This target, a TRASH domain-containing protein from Deferribacterales, poses a problem of mixed chemistry: charged side chains lie among hydrophobic ones and stretches of exposed backbone. An antibody must cover the nonpolar surface without leaving buried polar groups unpaired.

Target sequence: MLKFLITGLLIYLAFTLFRKKKVESEQKEISDSVDLVKDEICGTYVEITSPYKVKYYDKIYYFCSKECMDKFIESKKNN

Starting antibody Fv: VH: EVKLVESGGDLVKPGGSLKLSCAASGFTFDDYFMSWVRQTPDKRLEWVATINDDGIYTYYPDSVKGRFTISRDNAKNTLYLQIDSLKSEDTAIYFCARVEDGLYMDYWGQGTSVTVSS VL: DIVMTQSPATLSVTPGDRVSLSCRASQTIRILVHWYQQKSHESPRLLIKFAKTLESGIPSRFSGSGSGSDFTLSINSVEPEDVGVYYCQNARGPSITFGGGTKLEIK

Predicted starting complex, target first:
């Protein structure tokens, strides 16, 4: 009885360690492959995780900075 | 064939002013951001200005901000750089370059030489 | 500003050697780095964009690698015409900065 419980715990721990190591490797790979999109104001590329974004009609625009985001918003007020 | 030809480089005194031109041909000029990049005598490259395709937004490093003015005339396919309050540090070869999305410069002119000497 | 540090300053090689040129950014720039070659008495020429994408017309002996802050330009078999200065460029803009360059020369 006790031997089977200890063996099962060790297998469980090994499995969780393999899953944790695999998950960490996959997260690093995904982070390195994050899609980049153009900031149309300054011409650089930014991650789609950028906090500087504006939905205009049915498209989301991403920016490198609040300054670029504000320039975009201002450019649309005259339309 | 994409072609960029700079002109207007000269020997000038400190405190003077100079206006550089870059004539563009072989592409739709008003579809592109444009930049000026200078090369100092020690062969270092230094970016000095970028202008967007319609000329509304301009960008400068702090080292030249307030003294350098980039502009463009899309009807003439011409890029300009006005350089005021010239300093000896402004001595360089000035290149104009076509800028693509991602801020890489796929075409460069031959450069025009600016020398600031007392 | 993001500082781009290139090493070595000068690299002397024999034709046929494999060489690697280093570029380090002062902060992460992901893949937003470009590489240029400048031969004597010429304008800079774009070689590699976005760390590893070879520009059209550039020989396949050139390659780029790296992501984050450490980048490498490699030439797998140097030819005499590869003599020149190689620059890396930060493109995490709007500010643009260049490395100080690596001069490649033949022994």
């Amino acid at each position: 009885m006790l031997k089977f419980l200890i063996t099962g715990l060790l297998i469980y721990l090994a499995f969780t360690l393999f899953r944790k190591k695999k998950v960490e490797s996959e997260q690093k790979e995904i982070s390195d492959s994050v899609d980049l999109v153009k900031d149309e104001i300054c011409g650089t590329y930014v991650e789609i995780t950028s906090p500087y974004k504006v939905k205009y009609y049915d498209k989301i625009y991403y920016f490198c900075s609040k300054e670029c985001m504000d320039k975009f918003i201002e450019s649309k007020k005259n339309n | 064939e994409v072609k960029l030809v700079e002109s207007g480089g000269d020997l000038v005194k400190p405190g003077g002013s100079l206006k550089l031109s870059c004539a563009a041909s072989g592409f739709t000029f008003d579809d592109y951001f444009m930049s000026w990049v200078r090369q100092t005598p020690d062969k270092r490259l230094e970016w000095v200005a970028t202008i967007n395709d319609d000329g509304i937004y301009t960008y400068y490093p702090d080292s030249v901000k307030g003294r350098f003015t980039i502009s463009r005339d899309n009807a003439k396919n011409t890029l300009y750089l006005q350089i005021d309050s010239l300093k000896s540090e402004d001595t360089a070869i000035y290149f104009c370059a076509r800028v693509e999305d991602g801020l890489y410069m796929d075409y460069w002119g031959q450069g025009t030489s600016v020398t600031v000497s007392s | 500003d993001i500082v781009m540090t290139q090493s070595p300053a000068t690299l002397s090689v024999t034709p046929g050697d494999r060489v690697s040129l280093s570029c380090r950014a002062s902060q992460t720039i992901r893949i937003l780095v470009h590489w240029y070659q400048q031969k004597s008495h010429e304008s800079p020429r774009l070689l590699i964009k976005f760390a590893k994408t070879l520009e059209s017309g550039i020989p396949s002996r050139f390659s780029g690698s790296g992501s984050g802050s450490d980048f490498t330009l490699s030439i797998n078999s140097v030819e005499p015409e590869d003599v020149g200065v190689y620059y890396c460029q930060n493109a995490r803009g709007p500010s643009i900065t260049f490395g100080g360059g690596t001069k490649l020369e033949i022994k």

All structures and binding outcomes here are computed predictions, not measurements. Binder residues are marked HC (heavy chain) or LC (light chain), and numbering is sequential along each chain. Each step modifies the parent, the best design so far.

## Step 1: HC Y59L and LC F50V

HC Y59 hydrogen-bonds to the backbone of target I41 and rests against C42, while LC F50 lies on target Y45. With both substitutions, predicted affinity is about unchanged, and the parent stays. HC L59 gives up the hydrogen bond but touches target C42 and K71, and LC V50 still reaches target Y45. Either the losses cost little or the changes offset each other.

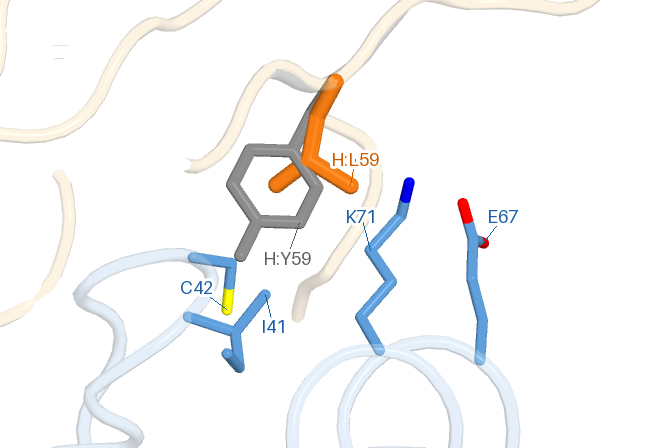
HC Y59L near target I41, C42, E67 and K71, with the old binder overlaid on the new pose (old side chain gray, new orange, target blue). Only one of the repeated predictions is pictured each time, with dashes for its possible hydrogen bonds; the discussion ignores those that don't recur across predictions.

## Step 2: HC D101E

In CDR-H3, HC D101 forms a salt bridge with target K38. The glutamate variant is expected to be a weaker binder and is dropped. Its pose is too uncertain to interpret, though the extra methylene may misplace the charge.

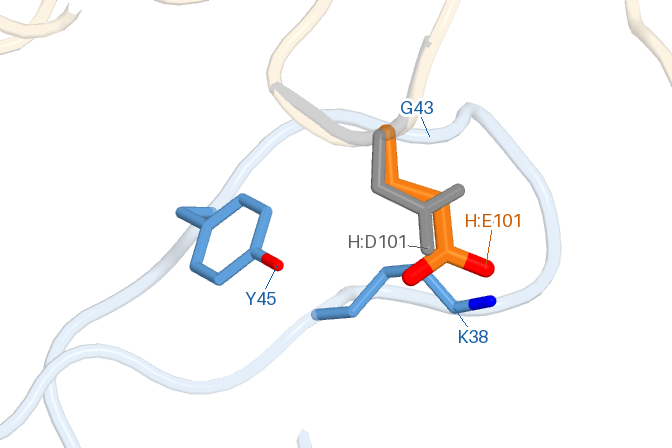
HC D101E overlaid on the earlier pose, with target K38, G43 and Y45.

## Step 3: HC Y57K

HC Y57, in CDR-H2, leans on target I41 and K71. Predicted affinity is lower with lysine, so tyrosine remains. No reliable pose emerges, but losing a flat ring and placing a positive charge near target K71 are both plausible costs.

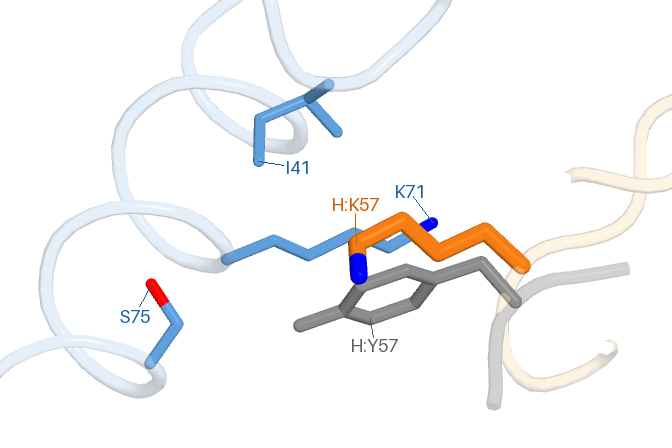
HC Y57K with target I41, K71 and S75.

## Step 4: HC Y59F

This substitution removes the hydroxyl from HC Y59, which bonds to the target I41 backbone and contacts C42. Predicted affinity is much higher, and the variant becomes the parent. HC F59 nestles against target I41, C42, E67 and K71. Without a hydroxyl to satisfy, the ring probably settles more fully onto this patch, including the aliphatic stems of its charged residues.

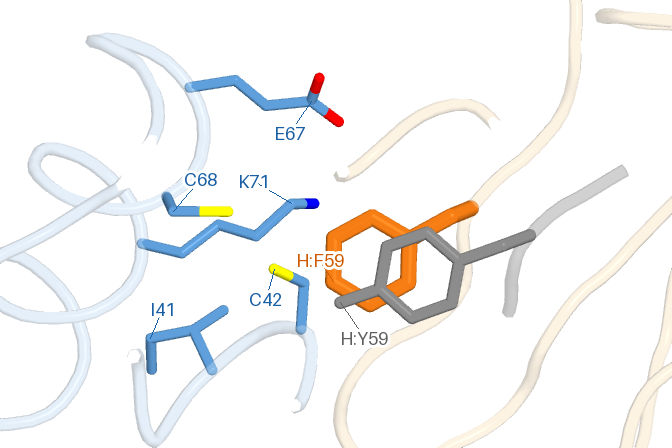
HC Y59F with target I41, C42, E67, C68 and K71.

## Step 5: HC D101E and G102A

HC D101 pairs with target K38 and touches Y45, while HC G102 makes a backbone-to-backbone hydrogen bond with target G43. The double variant is expected to bind more weakly and is set aside. HC E101 keeps the salt bridge and reaches target V23, E26 and Q27, but HC A102 trades the backbone bond for contact with target Y45. That loss may matter, although glutamate was already unfavorable alone.

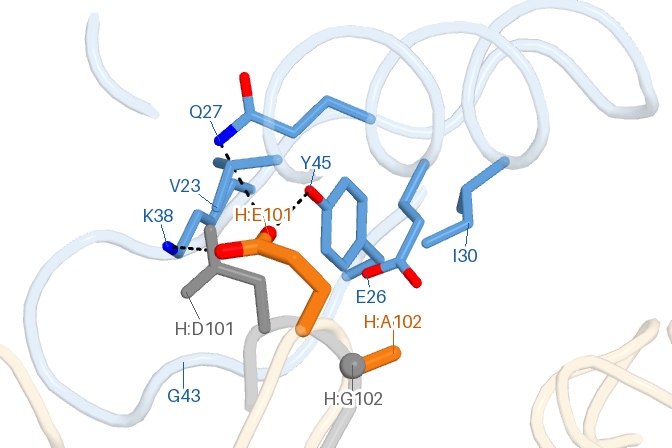
HC D101E and G102A with target V23, E26, Q27, K38, G43 and Y45, the old binder overlaid on the new pose.

## Step 6: HC D31Q and F33R

In CDR-H1, HC D31 has no consistent partner, and HC F33 sits against target I41 and C42. Predicted affinity is higher, and both substitutions are carried forward. HC Q31 hydrogen-bonds to target Y12 and T16 and, through its own backbone, to R19. HC R33 bonds to the backbone of target E40, I41 and C42, as suits a guanidinium facing loop carbonyls. HC T28 and D30 also engage the target helix. Either substitution could account for the gain.

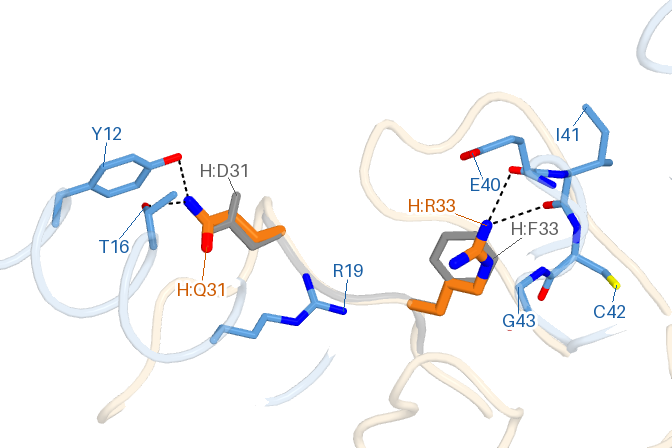
HC D31Q and F33R with target Y12, T16, R19 and E40 to G43, the old binder overlaid on the new pose.

## Step 7: HC F59K and Y104N

HC F59 covers target I41, C42, E67, C68 and K71, and HC Y104 lies against target E26 and hydrogen-bonds to it. This pair is expected to be a far weaker binder, so the parent stands. HC K59 only grazes target E67, HC N104 finds no steady partner, and the pose shifts. Losing both rings probably removes too much support.

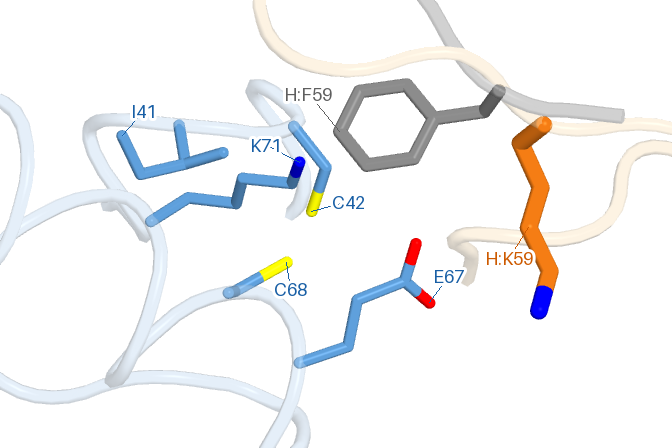
HC F59K with target I41, C42, E67, C68 and K71.

## Step 8: HC Q31L and G102R

HC Q31 bonds to target Y12, T16 and R19, and HC G102 to the backbone of target G43. Predicted affinity is much lower, and neither substitution is kept. There is no trustworthy pose to inspect. Leucine cannot make glutamine's side-chain hydrogen bonds, and arginine may crowd a close backbone approach.

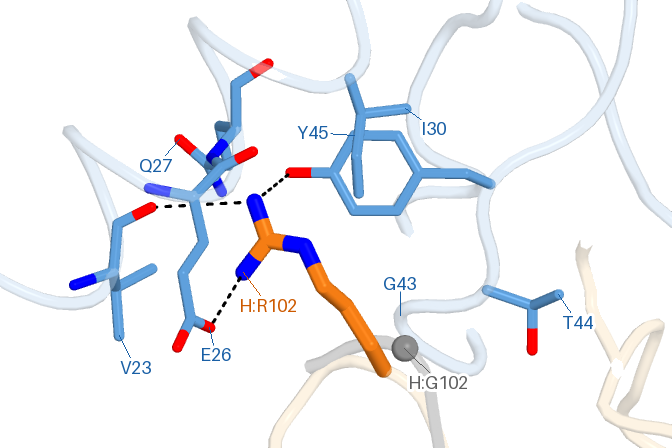
HC G102R with target V23, E26, Q27, G43, T44 and Y45.

## Step 9: HC T58N and Y104M

HC T58 only brushes target K71, whereas HC Y104 bonds to and packs against target E26. The result is expected to be a weaker binder and is discarded. HC N58 remains peripheral, and HC M104 has no stable contact. The lost tyrosine seems the likelier cause, though the two are not separated.

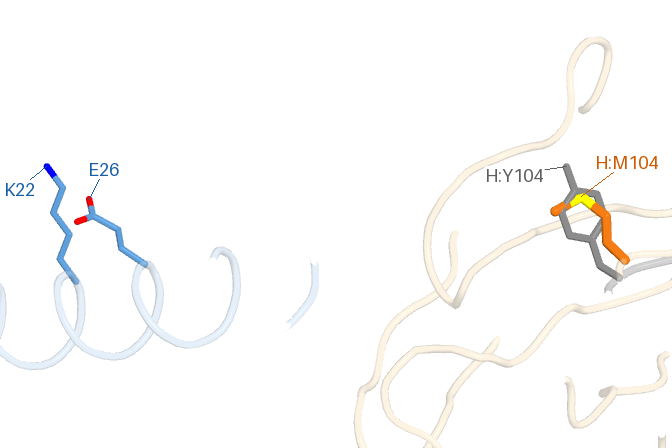
HC Y104M with target K22 and E26.

## Step 10: HC Y57W and L103D

HC Y57 contacts target I41 and K71, and HC L103 lies over target G43 and T44. Together the substitutions give a much lower predicted affinity, leaving the parent in place. HC W57 keeps the same partners, but HC D103 hardly reaches the target, and HC R33 loses its bonds to the target E40 and I41 backbone. A carboxylate on this uncharged surface may pay for shedding water and get little back.

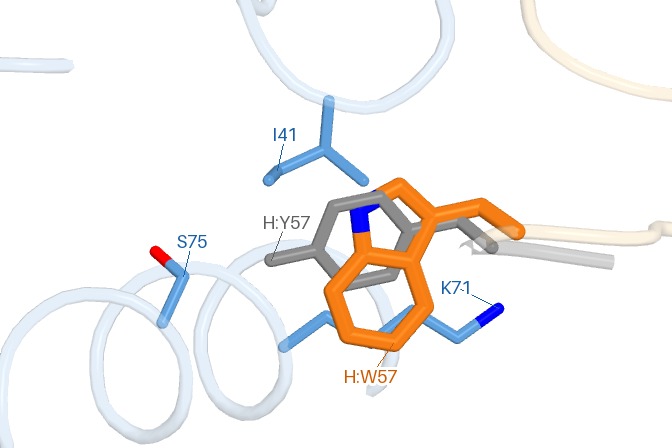
HC Y57W with target I41, K71 and S75.

## Step 11: HC D30S and F59Y

HC D30 hydrogen-bonds to target Y12, while HC F59 occupies the patch around target I41 and C42. The variant is expected to bind far more weakly and is not retained. HC S30 loses target Y12, and HC Y59 loses target I41 while keeping its other partners. This agrees with the preference for phenylalanine in step 4, but serine may add its own cost.

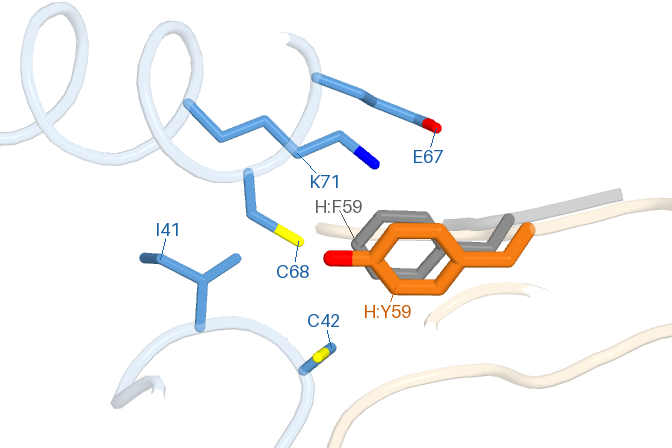
HC F59Y with target I41, C42, E67, C68 and K71.

## Step 12: HC Y57W and D101W

HC Y57 rests on target I41 and K71. HC D101 now forms salt bridges with target R19 and K38 and touches V23 and Y45. Predicted affinity is higher with the two tryptophans, which enter the parent. HC W57 extends to target S75, and HC W101 spreads across target V23, K38, E40, G43 and Y45. Broad burial may outweigh the lost salt bridges, but neither tryptophan is tested alone.

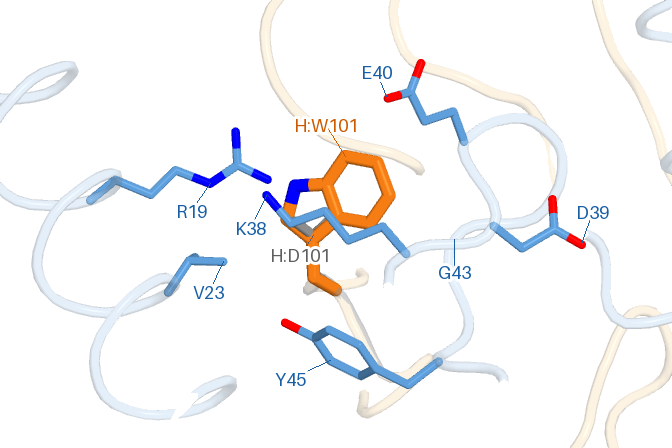
HC D101W with target R19, V23, K38, E40, G43 and Y45.

## Step 13: HC W101L and L103Y

HC W101 spans the surface from target V23 to Y45, and HC L103 covers target G43 and T44. A far weaker binder is predicted, so the parent is unchanged. The pose is unreliable. Leucine may underfill one space, or tyrosine may overfill the other.

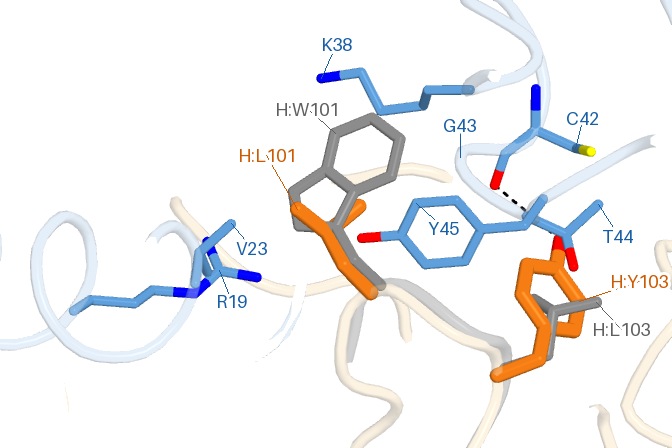
HC W101L and L103Y with target R19, V23, K38, G43, T44 and Y45.

## Step 14: HC Y104R

HC Y104 hydrogen-bonds to target K22 and E26 and packs against E26. With arginine, predicted affinity is much lower, and tyrosine is retained. HC R104 does form a salt bridge with target E26, but the packing and the bond to K22 disappear. Tyrosine's hydroxyl can both donate and accept, which probably suits this oppositely charged pair better.

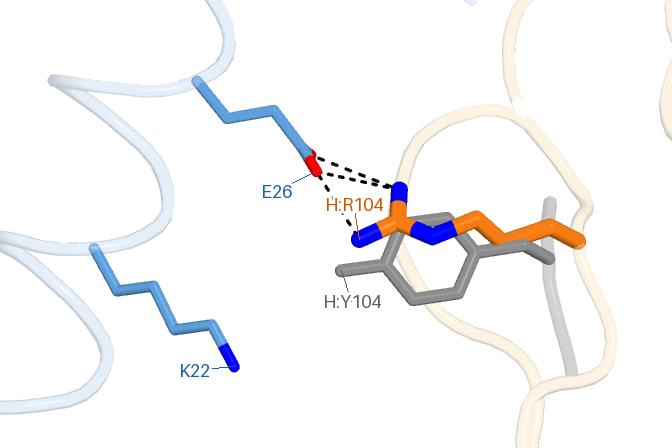
HC Y104R with target K22 and E26.

## Step 15: HC T28I and LC R30D

HC T28 touches target Y12 and F15, and LC R30 forms a salt bridge with target E47. Predicted affinity is essentially the same, and the parent is kept. HC I28 holds only target Y12, while LC D30 puts a like charge beside target E47. The contacts do not explain this tolerance, though water may screen the charges.

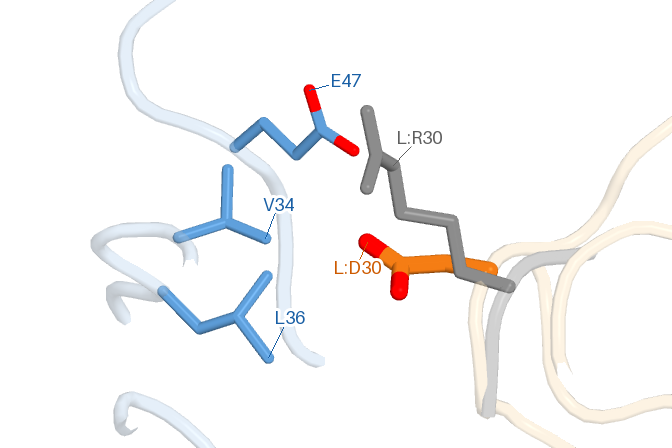
LC R30D with target V34, L36 and E47.

## Step 16: HC D30I and Y104W

HC D30 bonds to target Y12, and HC Y104 to target K22 and E26. This variant is expected to be a much weaker binder and is dropped. No dependable pose is available, but isoleucine lacks the carboxylate and tryptophan the hydroxyl that made those bonds.

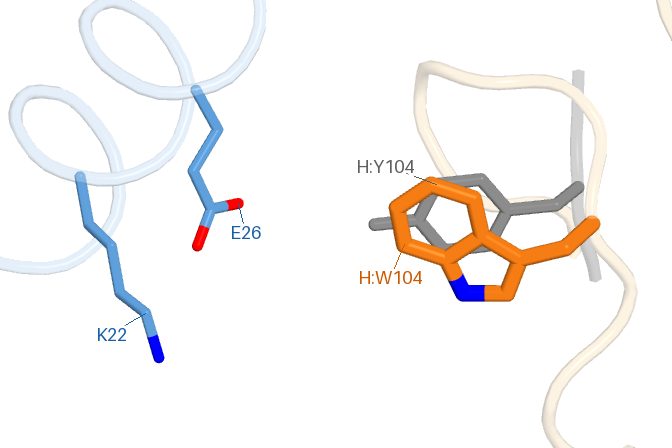
HC Y104W with target K22 and E26.

## The resulting design

The best design comes from step 12 and carries HC D31Q, F33R, Y57W, Y59F and D101W. Its modelled interface is confident, and its predicted affinity is much higher than at the start.

Final sequence: VH: EVKLVESGGDLVKPGGSLKLSCAASGFTFDQYRMSWVRQTPDKRLEWVATINDDGIWTFYPDSVKGRFTISRDNAKNTLYLQIDSLKSEDTAIYFCARVEWGLYMDYWGQGTSVTVSS VL: DIVMTQSPATLSVTPGDRVSLSCRASQTIRILVHWYQQKSHESPRLLIKFAKTLESGIPSRFSGSGSGSDFTLSINSVEPEDVGVYYCQNARGPSITFGGGTKLEIK

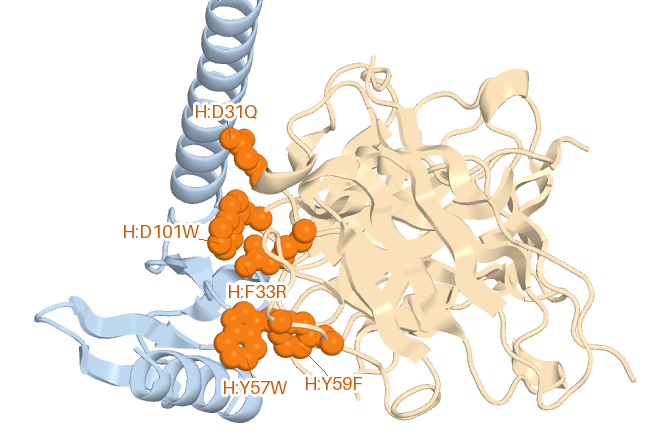
The whole final complex, with the target pale blue, the binder pale orange and side chains that differ from the start as orange spheres.

The predictions favor a binder that grips the target from E40 to Y45 and extends onto the neighboring helices. The clearest preferences, each backed by a single substitution, are phenylalanine over tyrosine at HC 59, a ring over lysine at HC 57, and tyrosine over arginine at HC 104, facing target K22 and E26.

Paired substitutions give more tentative support to tryptophan at HC 57 and 101, arginine at HC 33 for the target loop backbone, and aspartate and glutamine at HC 30 and 31 for target Y12 and T16. They also favor keeping glycine at HC 102 and leucine at HC 103, against target G43 and T44. HC 28, LC 30 and LC 50 appear more tolerant.

The predictions argue against glutamate at HC 101, added bulk at HC 102, and trading a well-seated ring or leucine for a charge, even when an opposite charge waits nearby on the target.